Client: How does a small helical binder grip a surface that mixes exposed strand edges, hydrophobic side chains and acidic groups? My target is a bacterial HicB family antitoxin from a type II toxin-antitoxin system.

Target: MSLKLTTTYHQEGKFFVAFCPELGVTSQGKSLEMAEKNLKEAIGLYLEDASPRELKRYRKQPFIKVLDFDLA

Starting binder, 92 residues: GAEEVKRLIEEMKEALEENVEKVKRELPEDQKKTALGHLKVGFQLVRVAKELGISEPEAGLVFLRTLKMQFEGRPEFEDLVKVIDEKIEELN

The predicted pose of the binder on its target:
Amino acid sequence: MSLKLTTTYHQEGKFFVAFCPELGVTSQGKSLEMAEKNLKEAIGLYLEDASPRELKRYRKQPFIKVLDFDLA
Amino acid sequence: GAEEVKRLIEEMKEALEENVEKVKRELPEDQKKTALGHLKVGFQLVRVAKELGISEPEAGLVFLRTLKMQFEGRPEFEDLVKVIDEKIEELN
């Protein structure tokens, strides 16, 4: 079974903070690659107790866009 | 210093452990698994912080803000978020 989850990353100082909005799961690392690896581990830990209902919700591909928003 | 940040990471681990027991004792059965799932992620964040060797106040703040992201907005963790905010204030 394949789950389709969104991951986002932002830099804080010398560290990257990773987030999965569908699950509300975070992690961090000193590189983008490490933050992603740690987030995947954290997602796995969270999902160990996930209900079949929650797993069903994330089987379909989400649509993701990055919006350029100009403030006046 | 470095010793203060390392002590703070251990204090957050202890707070997470207390919250495991609180969840097991106080939450309705249908909410326990989700809450314990979030606490498992919290412990992973503690382990990652130790592996990164964070010892500077700025790095400690990143750790605490990341931990806060995991728990904020969830009523069952309101007291834990208060502890995190207190530690953030101590480092600022």

Consultant: It has to cover the hydrophobic groups while giving buried polar ones partners. Here the binder's second and third helices face the target. Every structure and outcome is a prediction, with no measured binding behind it.

Client: Would M69I bind better or worse than the starting design?

Consultant: Worse, by prediction. In helix 3, isoleucine meets target Phe19 and Thr26 just as methionine does. The flexible, unbranched chain may simply fit better.

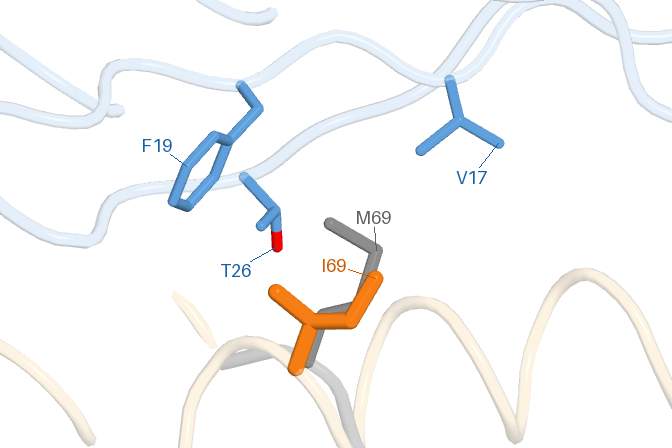
M69I near target Val17, Phe19 and Thr26, with the old side chain gray, the new one orange and target residues blue. Throughout, dashed lines are the polar contacts of just the one model drawn; the discussion ignores those that don't recur across predictions.

Client: Is A59E/R65K stronger, weaker or unchanged?

Consultant: Unchanged in the prediction. In helix 3, Glu59 keeps alanine's contact with target Phe15 and adds a salt bridge to Lys14, while Lys65 loses arginine's faint touch on target Glu12.

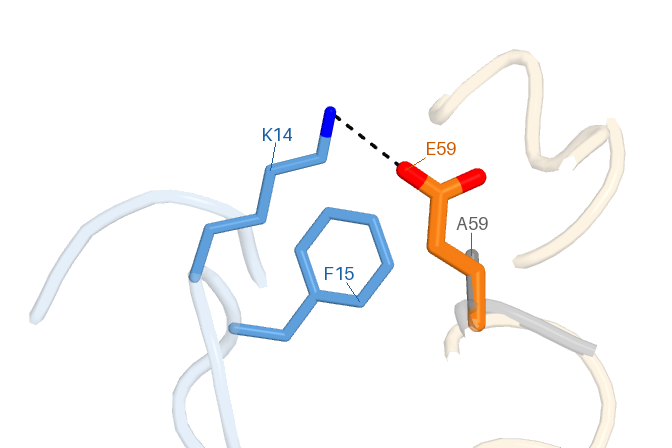
A59E beside target Lys14 and Phe15.

Client: Does binding go down with K40R/L52G?

Consultant: No, it is predicted to stay level. In helix 2, Arg40 keeps the salt bridges to target Glu48 and Asp49. Gly52 trades packing against target Phe15, Gln28 and Lys30 for a backbone hydrogen bond to Lys30.

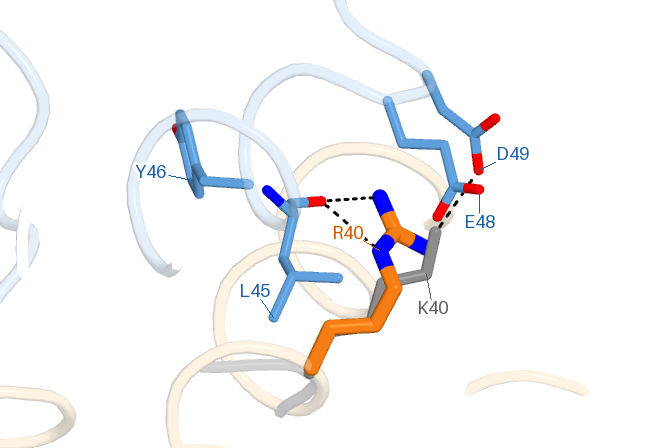
K40R with target Leu45, Tyr46, Glu48 and Asp49.

Client: Does T34I damage the interface?

Consultant: No, predicted binding holds. Either side chain at this helix 2 position only grazes target Tyr46.

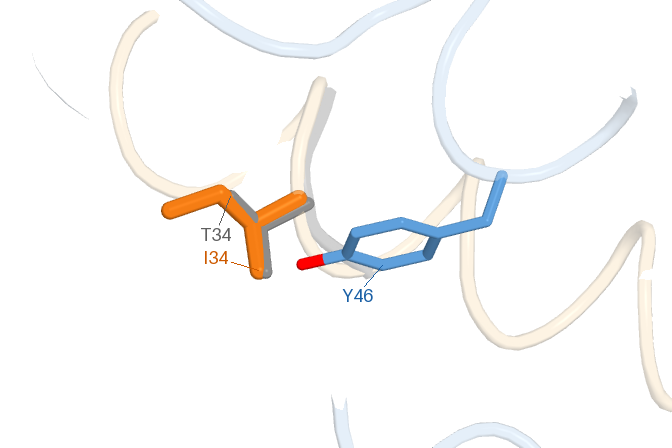
T34I near target Tyr46.

Client: I can only budget for improvements. Does A59L qualify?

Consultant: It doesn't; predicted binding falls sharply. Leucine reaches target Lys14 as well as Phe15. Glutamate was tolerated in the paired mutant, so size alone is no explanation; leucine may fit poorly without a salt bridge to compensate.

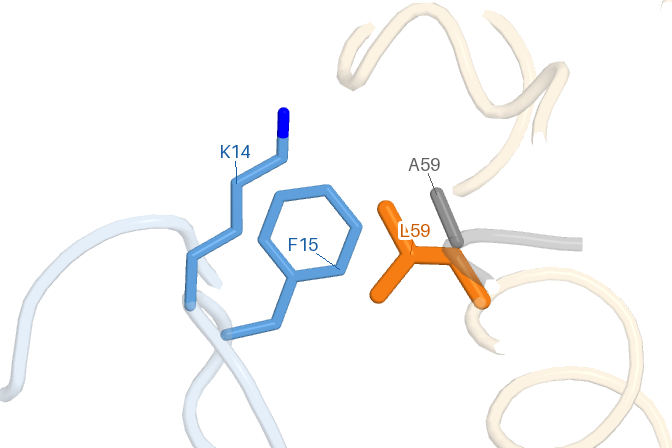
A59L beside target Lys14 and Phe15.

Client: Is Q44H better or worse than the working design?

Consultant: Better in the model, so it becomes the working design. In helix 2, glutamine hydrogen-bonds to target Ser27, Glu41 and the Asn38 backbone. Histidine keeps only the Glu41 bond but packs against Asn38 and Glu41 as well as Ala42 and Leu45. A flat, polar ring plausibly fills this spot better.

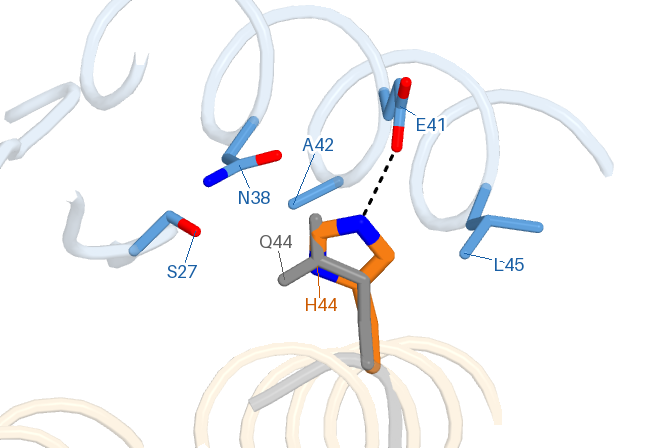
Q44H among target Ser27, Asn38, Glu41, Ala42 and Leu45.

Client: Which bin takes F63Y/T66Y: stronger, weaker or unchanged?

Consultant: Much weaker, as predicted. In helix 3, Tyr63 loses a marginal contact with target Gln28. Tyr66 lies against target Val25 and Thr26 but drops threonine's backbone bond to Thr26, and binder His44 loses target Glu41. Crowding at 66 is plausible, though neither change is isolated.

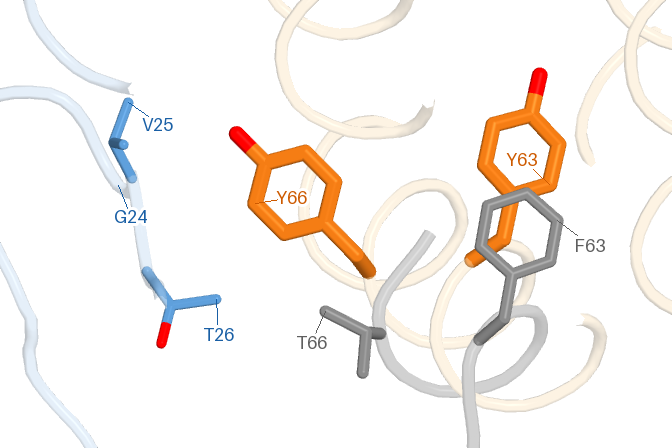
F63Y/T66Y near target Gly24, Val25 and Thr26, with the old binder laid onto the new pose.

Client: Does K33R lower binding?

Consultant: No, the prediction stays level. Lysine in helix 2 only brushes target Asp49; arginine hydrogen-bonds to its backbone, perhaps too exposed to gain much.

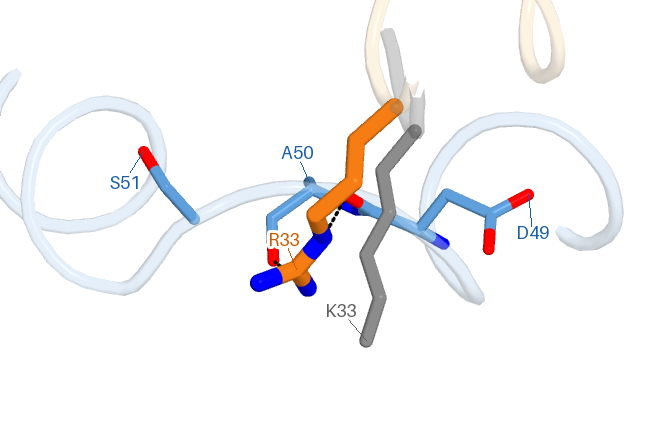
K33R with target Asp49, Ala50 and Ser51.

Client: Would L45I harm the interface?

Consultant: No, binding is expected to hold. This helix 2 side chain shifts from target Ser27 to Thr26. Binder Thr66 swaps its backbone bond to target Thr26 for a hydrogen bond to Gln28, possibly an even trade.

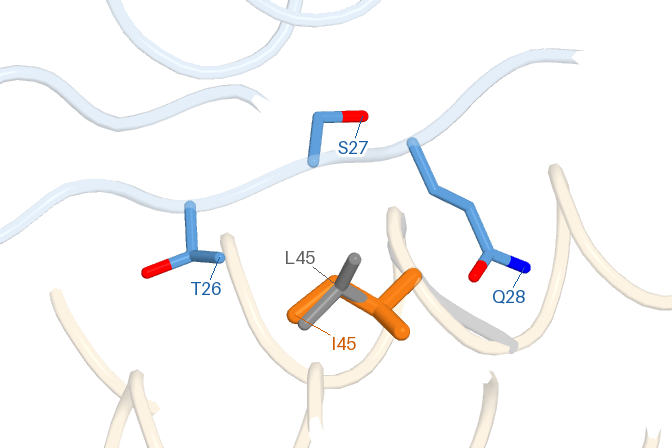
L45I against target Thr26, Ser27 and Gln28.

Client: Does L45F qualify as an improvement?

Consultant: It doesn't; computed binding goes down. Phenylalanine touches target Gln28 as well as Ser27, while binder Thr66 slips from Ser27 to Thr26. With leucine and isoleucine both accepted, the ring is probably too bulky.

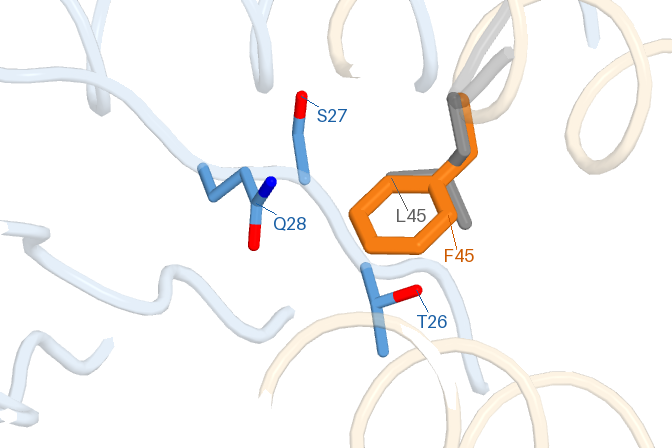
L45F against target Thr26, Ser27 and Gln28.

Client: Does E56Q/T66K come out better or worse?

Consultant: Far worse, by prediction. Loop position 56 has no lasting target contact either way. Lys66 gains a salt bridge to target Glu12 but loses the backbone bond to Thr26, and binder His44 again loses its bond to target Glu41. Both large replacements at 66 suggest limited room, although each has a companion change.

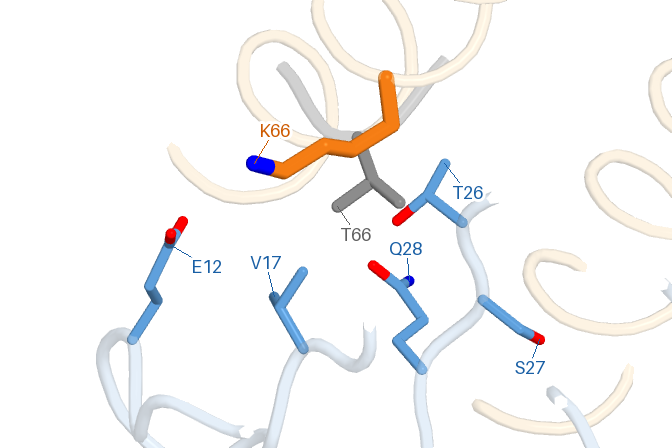
T66K among target Glu12, Val17, Thr26, Ser27 and Gln28.

Client: Stronger, weaker or unchanged for G60L?

Consultant: No change is predicted. Neither residue at this helix 3 position engages the target, though binder Ile54 loses contact with target Phe15.

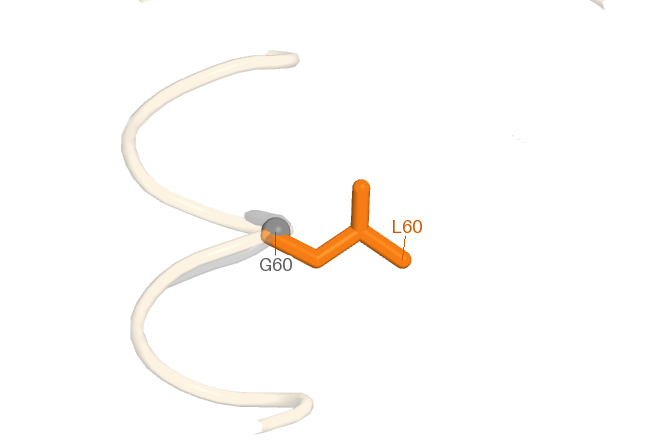
G60L, with no target residue close enough to draw.

Client: After R65V/R74Y, does binding drop?

Consultant: Yes, in the prediction. Val65 loses arginine's slight contact with target Glu12, and Tyr74, in a loop, only skims target Leu23 and Gly24. Such small differences don't explain the loss.

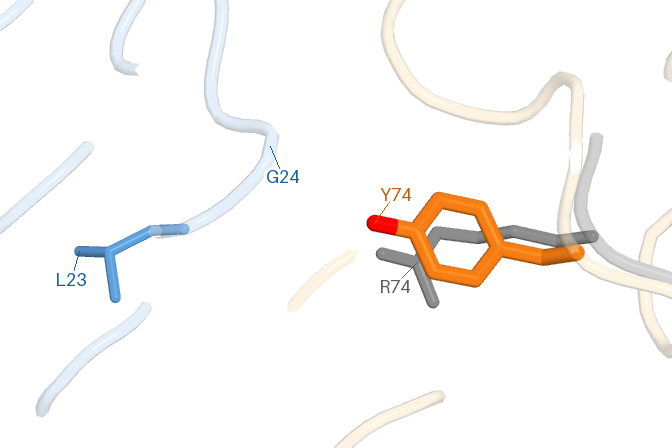
R74Y near target Leu23 and Gly24.

Client: Does H38Y hurt the interface?

Consultant: No, modelled binding holds. In helix 2, both rings rest on target Tyr46. Tyrosine adds a hydrogen bond to the target's Leu23 backbone, which may only replace one to water.

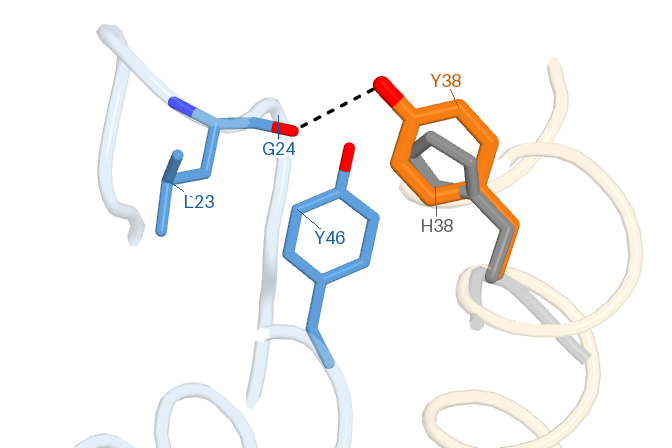
H38Y with target Leu23, Gly24 and Tyr46.

Client: Is G37R/L52E worth my budget?

Consultant: It is; predicted binding rises, and both changes join Q44H in the working design. In helix 2, glycine hardly reaches target Tyr46, whereas Arg37 packs against it, hydrogen-bonds to its backbone and forms salt bridges with target Asp49 and Glu54. Glu52 keeps leucine's packing on target Phe15, Gly29 and Lys30 and adds hydrogen bonds to Gln28 and Lys30. Both seem to complement their surroundings, but their shares can't be separated.

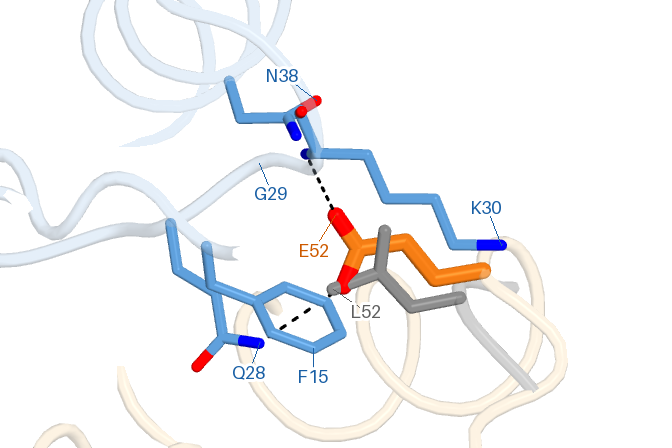
L52E among target Phe15, Gln28, Gly29, Lys30 and Asn38.

Client: Would E52R/A59E bind better or worse than that?

Consultant: Worse, as modelled. Arg52 retains only target Phe15, losing all of glutamate's hydrogen bonds, and Glu59 touches Phe15 without its earlier salt bridge. A positive charge near target Lys30 may be unwelcome, but either change could contribute.

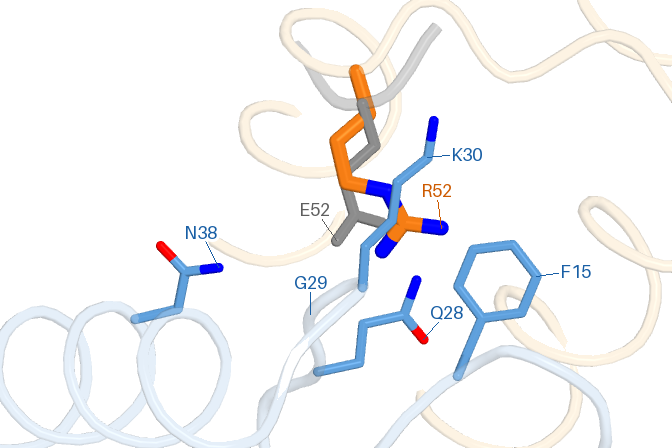
E52R among target Phe15, Gln28, Gly29, Lys30 and Asn38.

Client: Where would you sort L45F/Q70W?

Consultant: Among the much weaker predicted binders. Phe45 again spreads onto target Gln28. In helix 3, Gln70 hydrogen-bonds to target Thr26 and the backbone of Gly24 and Thr26; tryptophan replaces all that with packing on Gly24, Val25 and Tyr46. L45F already hurt alone, and leaving the strand edge unpaired probably adds to the cost.

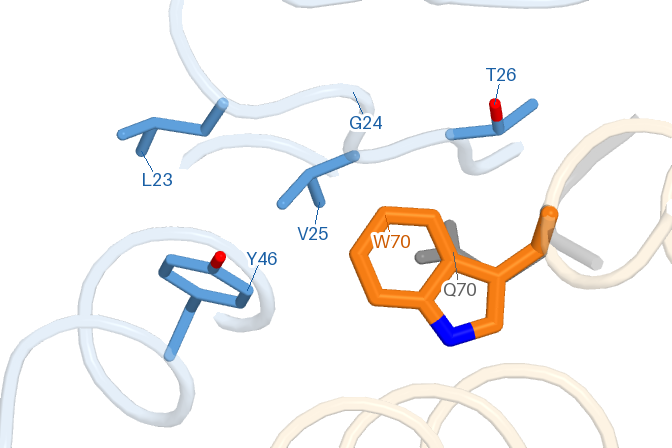
Q70W with target Leu23, Gly24, Val25, Thr26 and Tyr46.

Client: Does binding fall with F63L?

Consultant: No, it stays level in the model. Both residues scarcely touch target Gln28. Binder Glu52 and Thr66 each lose a hydrogen bond, without evident cost.

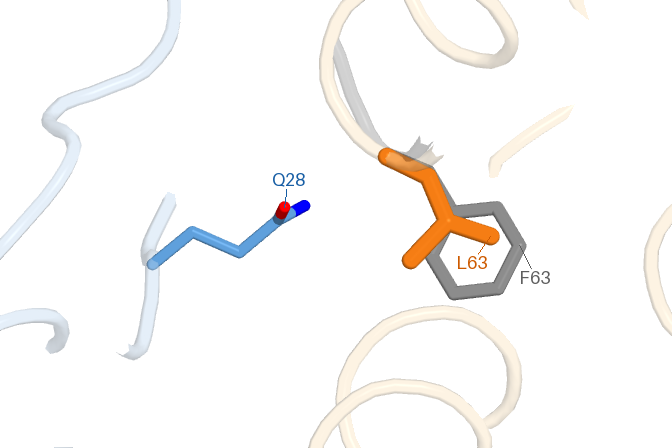
F63L near target Gln28.

Client: Which design is best overall?

Consultant: The one carrying G37R/Q44H/L52E. It is predicted to bind far better than the start, with a confidently modelled interface.

Final binder: GAEEVKRLIEEMKEALEENVEKVKRELPEDQKKTALRHLKVGFHLVRVAKEEGISEPEAGLVFLRTLKMQFEGRPEFEDLVKVIDEKIEELN

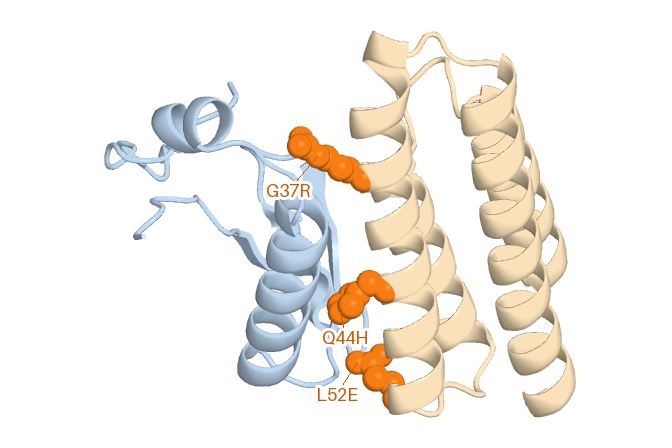
The final complex, with the target pale blue, the binder pale orange and side chains that differ from the start as orange spheres.

Client: So what does this target want from a binder?

Consultant: On binder helix 2, the predictions favor histidine at 44, packed against the target's helix and bonded to Glu41. They also favor a pair: arginine at 37, facing target Tyr46, Asp49 and Glu54, and glutamate at 52, facing Gln28 and Lys30. Binder position 40 accepts either lysine or arginine near target Glu48, and 45 suits a medium aliphatic side chain.

On helix 3, they favor keeping Ala59 against target Phe15, Met69 against Phe19, and a compact Thr66 and hydrogen-bonding Gln70 along the strand around target Thr26. Avoid phenylalanine at 45, leucine at 59 and isoleucine at 69. Judging from paired changes only, also avoid bulk at 66, tryptophan at 70 and arginine at 52. An extra contact at the rim, as at 33 or 38, brings no predicted gain by itself.